# Interface mutations in a minibinder designed against DivIVA

The starting design is a 67-residue minibinder that lies against its target through a long N-terminal loop, helix 1, helix 3 and a short tail. The target is the cell division protein DivIVA from the Terrabacteria group, possibly a single domain of it. Every structure and binding outcome here comes from prediction, and none has been measured.

Target sequence: MSTSFERVSRFSVGYDMREVDDFLARARTSYEGRDPEFSGADITSASFGTERGGYDMRVVDEALDRLSDAFALQARDDAIASTGEDVWVAQLTERAESLKERLERPAGDRFAPASQGEPSYDKADVDALCDQLVAYFTDGLPMSVDDVRRSAFRRRRGAEGYREAVVDVYLDHVADVMASVP

Starting design: GDGYRPRRRADADDEDDAFYRHYYPRLIRDAARLMRRASSSEEREAVIEYLLENGIDEDEVDIIFLP

This is the structural model for those sequences.
Amino acid sequence: MSTSFERVSRFSVGYDMREVDDFLARARTSYEGRDPEFSGADITSASFGTERGGYDMRVVDEALDRLSDAFALQARDDAIASTGEDVWVAQLTERAESLKERLERPAGDRFAPASQGEPSYDKADVDALCDQLVAYFTDGLPMSVDDVRRSAFRRRRGAEGYREAVVDVYLDHVADVMASVP
Amino acid sequence: GDGYRPRRRADADDEDDAFYRHYYPRLIRDAARLMRRASSSEEREAVIEYLLENGIDEDEVDIIFLP
């Protein structure tokens, strides 16, 4: 498997190539070793510096999405081997229902606000994605897991937005559930 | 930029932003590890108290420890 990605021109900004390469090497080792401490959440939360002439961000993000799919399937297979399919389905259903319960909160109140000075996600942007998730979970409308993984929210500070870490964990759970459904 | 918006990653050019973007994910990861190892209700409650003492809102605990 090649770790080389298409690069942008020297006049454009891409991802820092060493950081991407180092992350993917770690991810490959974790995947092959079935490290229970490494998951699709680590891939979604990965961040890279930037450099002129670096890796094309779109191409890297596409590869990261496919890597997240692979980790989700590995985790599913391992869980089924450990607990049996019926237990696994019951656990997945329970997780999906818990995720749905959070979405039932009013817009603006779905997650904790950030503390003063803390970077936060714009509430309207997060709530717009959550509204799409309501349609997905409740009405069965199709939604790409990549839209969750690649979601981008305007930057806010403090209570103008939702605390990033909790939103990220929530969306990681959503993506994991979505990637686990056959 | 050129129209492509990258993933939900932190801008890493502010030292305060880097602190929050490393601190809370590590706190949550440590709590999840401790919860997986907890064998009693007392141990599970202690993990929850650890999160609360370190700035996680009680209302968010159920997100962190989804089944």

In the binder's loop, Tyr4 and Arg7 meet target Asp61. On helix 1, Tyr20 rests against target Glu118 and Pro119, and Tyr24 against target Arg163 and Ala165. On helix 3, Asp59 and Glu60 pair with target Arg102, while Ile63 sits among target Phe111, Val166 and Tyr170.

Each candidate is compared with the baseline, the best design so far. Mutated residues always belong to the binder.

## 1. Positions 4, 20, 21 and 60

Combining Tyr4 to Pro, Tyr20 to Arg, Arg21 to Tyr and Glu60 to Ala gives a much poorer predicted binder. No reliable pose emerges, so its contacts are unknown. The mutations remove both tyrosines' packing surfaces, along with salt bridges from Arg21 to target Glu164 and from Glu60 to target Arg102. Their effects cannot be separated.

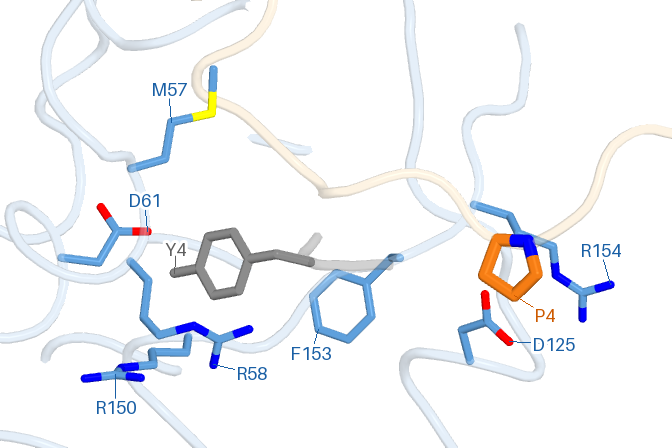
Tyr4 to Pro near target Met57, Arg58 and Asp61, with the candidate overlaid on the earlier pose (old side chain gray, new orange, target residues blue). In every panel, a dashed line is a polar contact in that particular model; the text follows the consensus of the predictions, so the two can differ.

## 2. Positions 24 and 25

With Tyr24 to Phe and Pro25 to Met in helix 1, the candidate is a better predicted binder and becomes the baseline. Phe24 keeps the ring against target Arg163 and Ala165 and also reaches target Glu118. Position 25 only grazes the target before and after, but replacing proline may steady the helix. Either mutation could account for the gain.

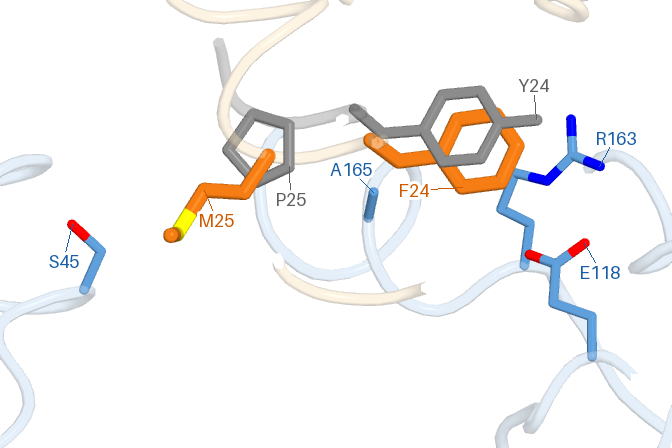
Tyr24 to Phe and Pro25 to Met, with target Ser45, Glu118, Arg163 and Ala165.

## 3. Positions 60 and 67

Glu60 to Gln with Pro67 to Glu yields a comparable predicted binder, and the baseline stands. Gln60 gives up the salt bridge to target Arg102 but retains packing against target Ala112 and Val166. Its new hydrogen bond to target Arg163 may compensate. At the C-terminus, Glu67 largely loses proline's contacts with target Glu94 and Arg95.

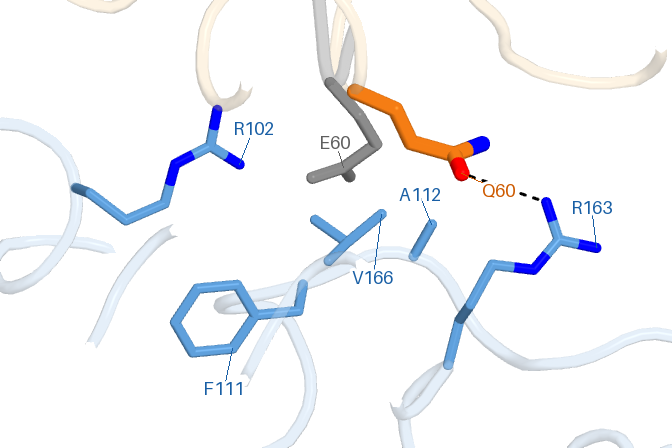
Glu60 to Gln among target Arg102, Ala112, Arg163 and Val166.

## 4. Positions 6, 14, 21 and 60

The candidate carrying Pro6 to Glu, Asp14 to Gln, Arg21 to Lys and Glu60 to Phe is a far poorer predicted binder. Phe60 finds hydrophobic neighbours in target Val166, Val169 and Tyr170 but cannot supply glutamate's polar bonds. The pose changes, and position 6 leaves target Tyr15 and Met57. Lys21 preserves the salt bridge to target Asp168 and position 14 stays peripheral, making positions 6 and 60 the likelier causes.

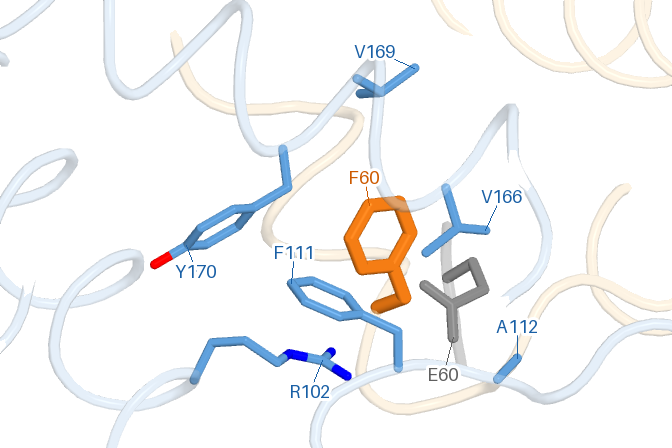
Glu60 to Phe, with target Arg102, Val166, Val169 and Tyr170.

## 5. Positions 7 and 29

Arg7 to Lys and Arg29 to Gln leave predicted binding about level, and neither is kept. Lys7 maintains the salt bridge to target Asp65 despite losing several hydrogen bonds, suggesting that positive charge does much of the work here. On helix 1, Gln29 surrenders the bonds to target Asp42 and Ser45 at no evident net cost.

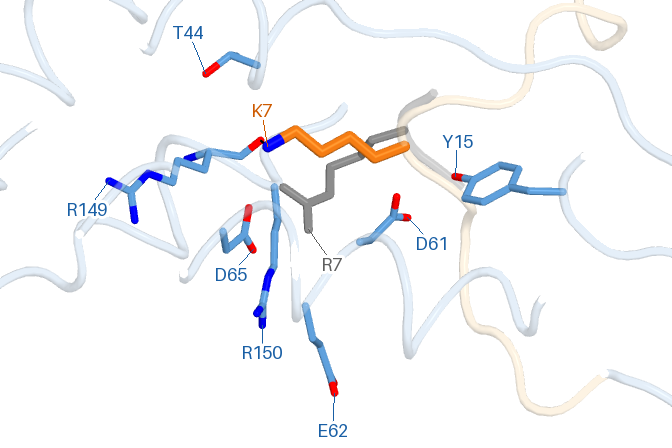
Arg7 to Lys beside target Tyr15, Asp61 and Asp65.

## 6. Positions 10 and 60

Ala10 to Tyr together with Glu60 to Met makes a much poorer predicted binder. In the loop, Ala10's backbone hydrogen bond to target Phe48 disappears, perhaps because the larger ring does not fit. Met60 still touches target Val166 but loses the polar links to target Arg102 and Ala112. The binder also repositions, pulling its Arg7 off target Asp61 and Asp65.

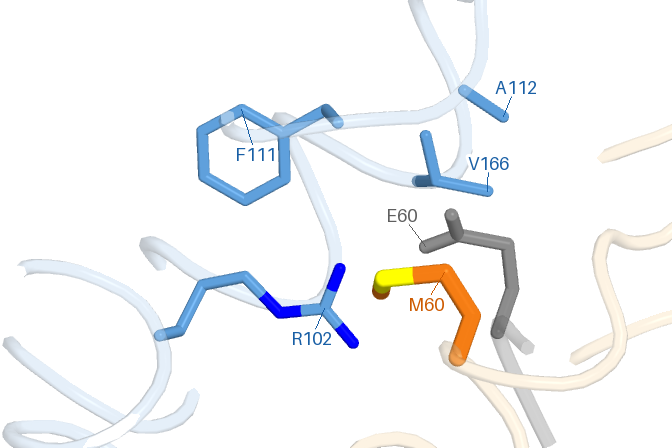
Glu60 to Met near target Arg102, Ala112 and Val166.

## 7. Positions 7 and 66

After Arg7 to His and Leu66 to Glu, the design is a poorer predicted binder. Histidine, shorter and mostly neutral, trades arginine's network around target Asp61 and Asp65 for contact with target Met57 in an altered pose. In the tail, Glu66 stays against target Leu99 and His173, although its charge may suit that partly hydrophobic surface less well.

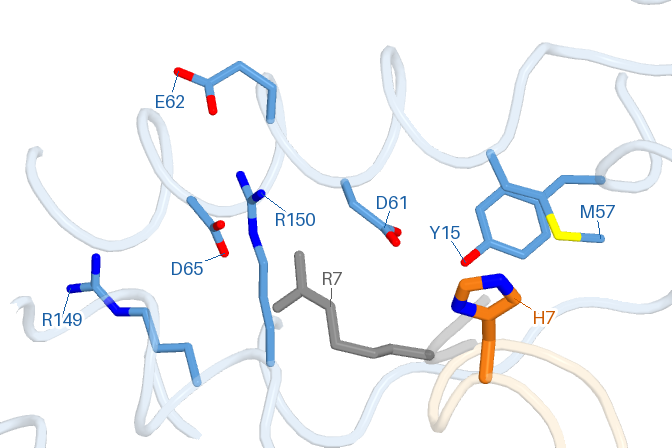
Arg7 to His, with target Met57, Asp61 and Asp65.

## 8. Positions 21 and 59

Arg21 to Met plus Asp59 to Ala produces a far poorer predicted binder. Met21 cannot form helix 1's salt bridge to target Asp168. On helix 3, Ala59 keeps its backbone hydrogen bond but loses the salt bridges to target Arg102 and Arg105. Lost charge pairing is the likely explanation, though each site's share is unknown.

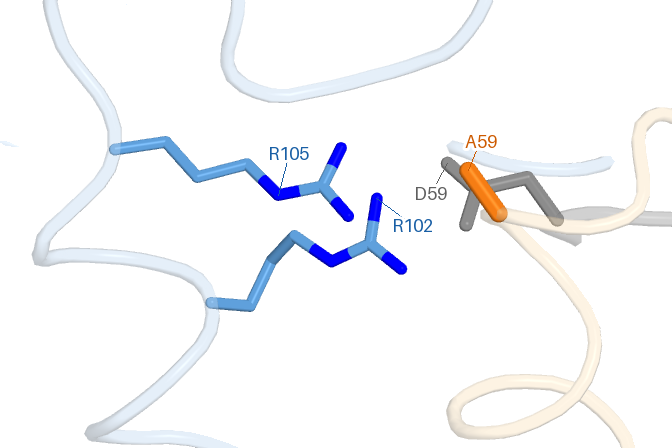
Asp59 to Ala beside target Arg102 and Arg105.

## 9. Positions 24 and 64

With Phe24 to Glu and Ile64 to Asn, the candidate is a much poorer predicted binder. Glu24 gains a salt bridge to target Arg163, but it replaces an aromatic surface with a negative charge close to target Glu118. Asn64 loses isoleucine's faint contact with target Val169 and His173, and the pose moves. The new salt bridge evidently cannot offset these changes.

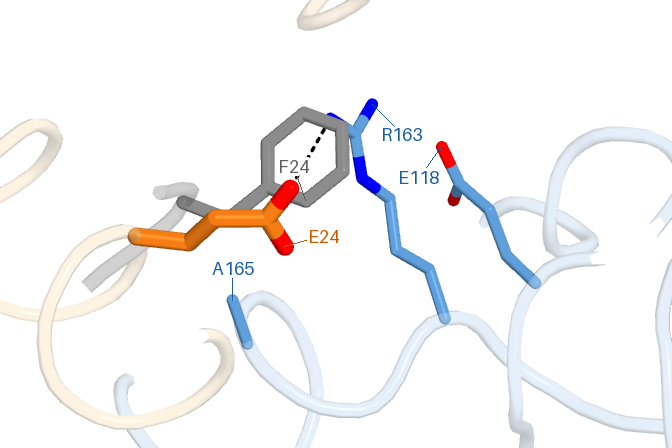
Phe24 to Glu among target Glu118, Arg163 and Ala165.

## 10. Positions 4, 20, 57 and 66

Tyr4 to Leu, Tyr20 to Ala, Asp57 to Thr and Leu66 to Tyr together give a poorer predicted binder. The loop relocates, placing Leu4 against target Ala152, Phe153 and Arg154. Ala20 reaches target Pro119 but no longer target Gly117 or Glu118, and Tyr66 leaves target Leu99 and His173. Position 57 has little contact to lose, so reduced packing at positions 20 and 66 is a plausible cause.

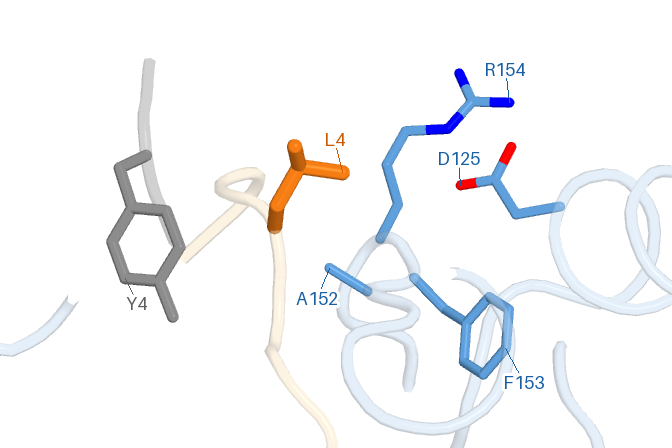
Tyr4 to Leu near target Ala152, Phe153 and Arg154, with the old binder overlaid on the new pose.

## 11. Positions 25 and 60

The candidate with Met25 to Glu and Glu60 to Arg is a far poorer predicted binder. It cannot be placed on the target with confidence. Met25 is only marginally involved in the baseline, whereas Glu60 pairs with target Arg102. Reversing that charge would probably introduce repulsion, though no dependable structure confirms this.

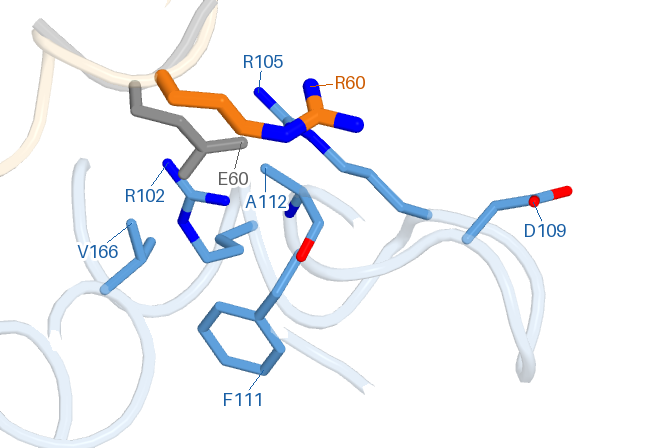
Glu60 to Arg, with target Arg102, Arg105, Ala112 and Val166.

## 12. Positions 7 and 20

Arg7 to Glu and Tyr20 to Glu result in a much poorer predicted binder. Glu7 holds no lasting contact, as might be expected of an acid introduced near target Asp61 and Asp65, and the loop rearranges. Glu20 retains only target Pro119 from the patch that the tyrosine ring covers.

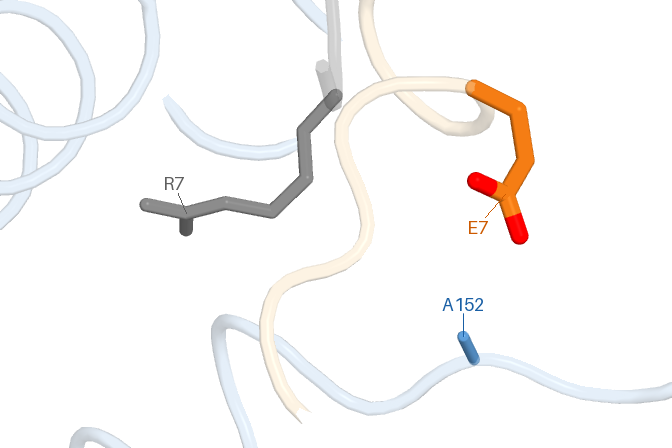
Arg7 to Glu near target Ala152, with the old binder overlaid on the new pose.

## 13. Positions 4, 11, 12 and 60

Carrying Tyr4 to Pro, Asp11 to Glu, Ala12 to Asp and Glu60 to Gln, the candidate is a better predicted binder, and all four mutations enter the baseline. Position 4 moves from target Met57, Arg58 and Asp61 to target Ala152, Phe153 and Arg154, while binder Arg5 pairs backbones with target Phe153. Glu11 rests on target Thr50, Asp12 has no stable partner, and Gln60 again hydrogen-bonds to target Arg163.

The new loop placement may contribute, but no single mutation can be credited. Pro4 also occurs in candidate 1, and a similar placement in candidate 10, both poorer predicted binders.

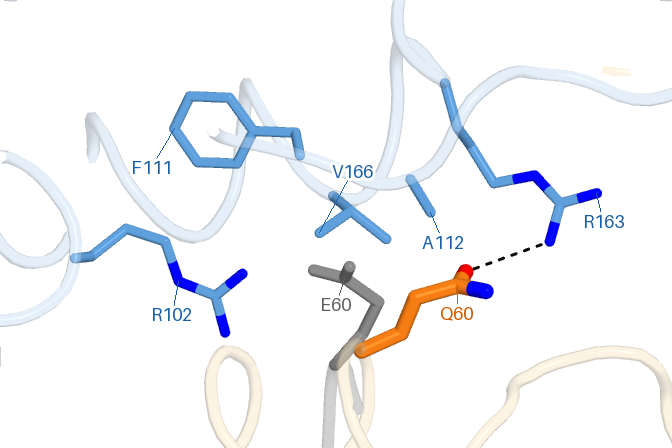
Glu60 to Gln, with target Arg102, Ala112, Arg163 and Val166.

## 14. Positions 13 and 64

Asp13 to Asn with Ile64 to Gln gives a far poorer predicted binder. In the loop, Asn13 loses a salt bridge to target Arg155, while Gln64 loses slight contact with target Val169 and His173. These changes hardly explain so large a drop. One possibility is that Ile64 supports the binder's own fold around helix 3.

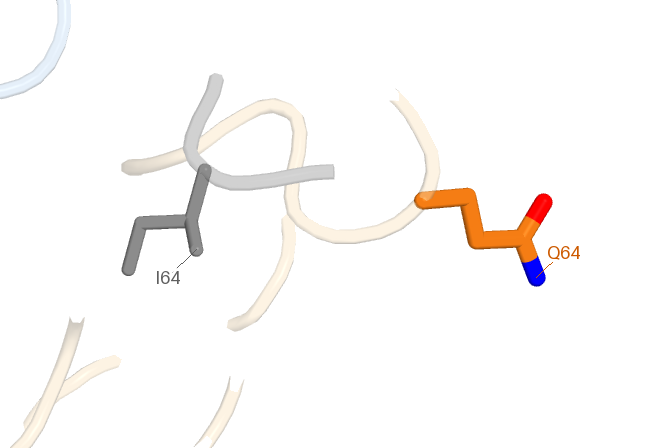
Ile64 to Gln, with the old binder overlaid on the new pose and no target residue near enough to draw.

## 15. Positions 2 and 13

With Asp2 to Thr and Asp13 to Ala, the design is a roughly equal predicted binder, and the baseline is unchanged. The loop's salt bridges from these positions to target Arg156 and Arg155 vanish, so they appear dispensable. This points toward Ile64 to Gln as the costly mutation in candidate 14, although alanine and asparagine need not behave alike at position 13.

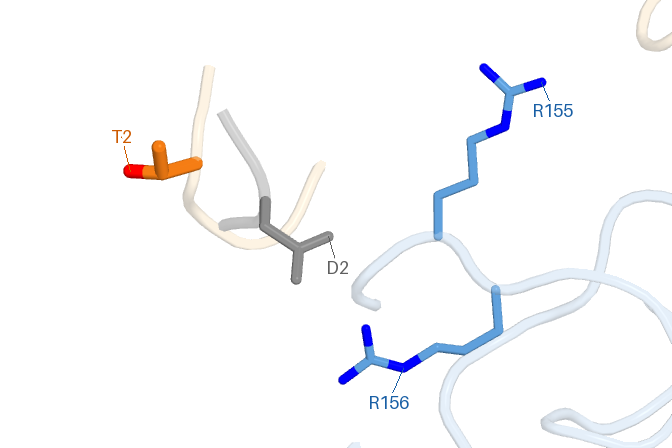
Asp2 to Thr near target Arg155 and Arg156.

## 16. Positions 24 and 64

Phe24 to Asp and Ile64 to Tyr make the design a much poorer predicted binder. Its pose is too uncertain for contacts to be assigned. Aspartate would remove the ring and place an acid near target Glu118, echoing candidate 9, while a bulky tyrosine could disturb the packing of helix 3.

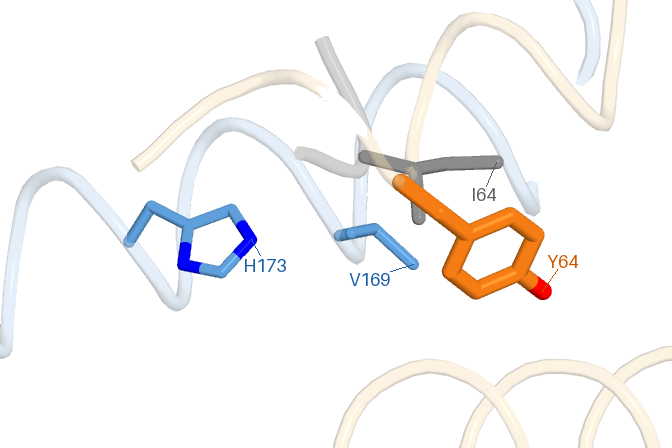
Ile64 to Tyr beside target Val169 and His173.

## 17. Positions 63 and 67

The pairing of Ile63 to Tyr and Pro67 to Tyr yields a far poorer predicted binder. Tyr63 remains against target Arg102, Phe111 and Tyr170 but exchanges packing on target Val166 for a hydrogen bond to its backbone. The site may prefer a smaller, branched side chain. Tyr67 also forfeits the tail's contacts with target Glu94 and Ser98 and its hydrogen bond to target Arg95.

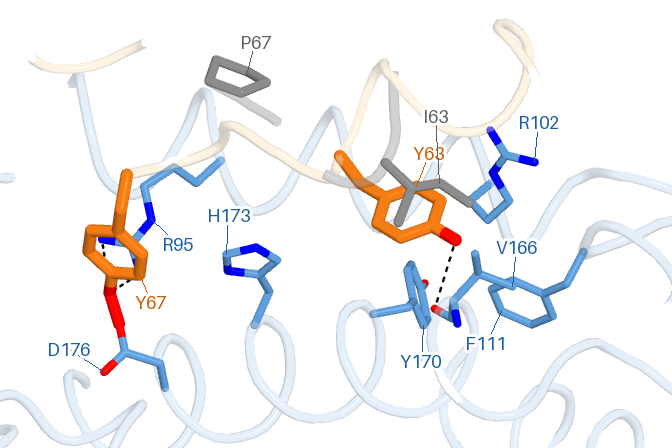
Ile63 to Tyr and Pro67 to Tyr, with target Arg95, Phe111, Val166 and Tyr170.

## 18. Positions 8, 33, 37 and 63

With Arg8 to Glu, Arg33 to Lys, Arg37 to Lys and Ile63 to Met, the candidate is a much poorer predicted binder. No trustworthy pose is available. The lysines conserve the charge that pairs helix 1 with target Glu37. Suspicion therefore falls more on the charge reversal beside target Thr44, or on flexible methionine replacing Ile63 in its hydrophobic site.

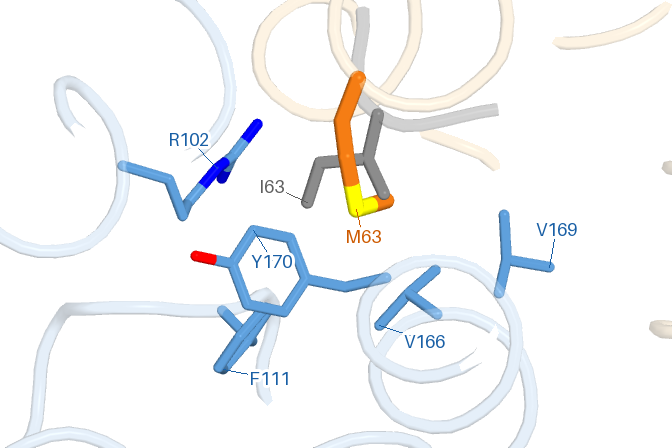
Ile63 to Met among target Phe111, Val166, Val169 and Tyr170.

## The final design and what the target favors

Candidate 13 is the best overall, a better predicted binder than the starting design with a confidently modelled interface. It carries Tyr4 to Pro, Asp11 to Glu, Ala12 to Asp, Tyr24 to Phe, Pro25 to Met and Glu60 to Gln.

Final sequence: GDGPRPRRRAEDDDEDDAFYRHYFMRLIRDAARLMRRASSSEEREAVIEYLLENGIDEDQVDIIFLP

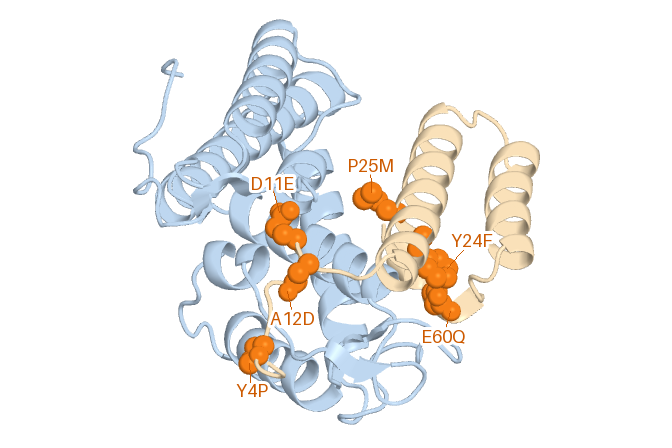
The final complex, with the target pale blue, the binder pale orange and side chains that differ from the start as orange spheres.

Because every candidate combines mutations, preferences at single positions are inferences. On helix 3, the predictions favor an acid at position 59 facing target Arg102 and Arg105, and glutamate or glutamine at 60, both of which combine packing with polar bonds. They favor isoleucine at 63, against target Phe111, Val166 and Tyr170, and also at 64, despite its slight contact.

On helix 1, they favor aromatic rings at positions 20 and 24, covering target Glu118, Pro119 and Ala165, and a positive charge at 21 near target Glu164 and Asp168. In the loop, they favor a basic residue at 7. In the final pose, binder Arg7 lies against target Tyr121 and Phe153 and pairs with target Asp168 and Asp172. The salt bridges from binder positions 2, 13 and 29 appear optional.

The predictions disfavor acids at binder positions 7, 20 and 24, hydrophobic or positive side chains at 60, and the tested replacements for either isoleucine at 63 and 64.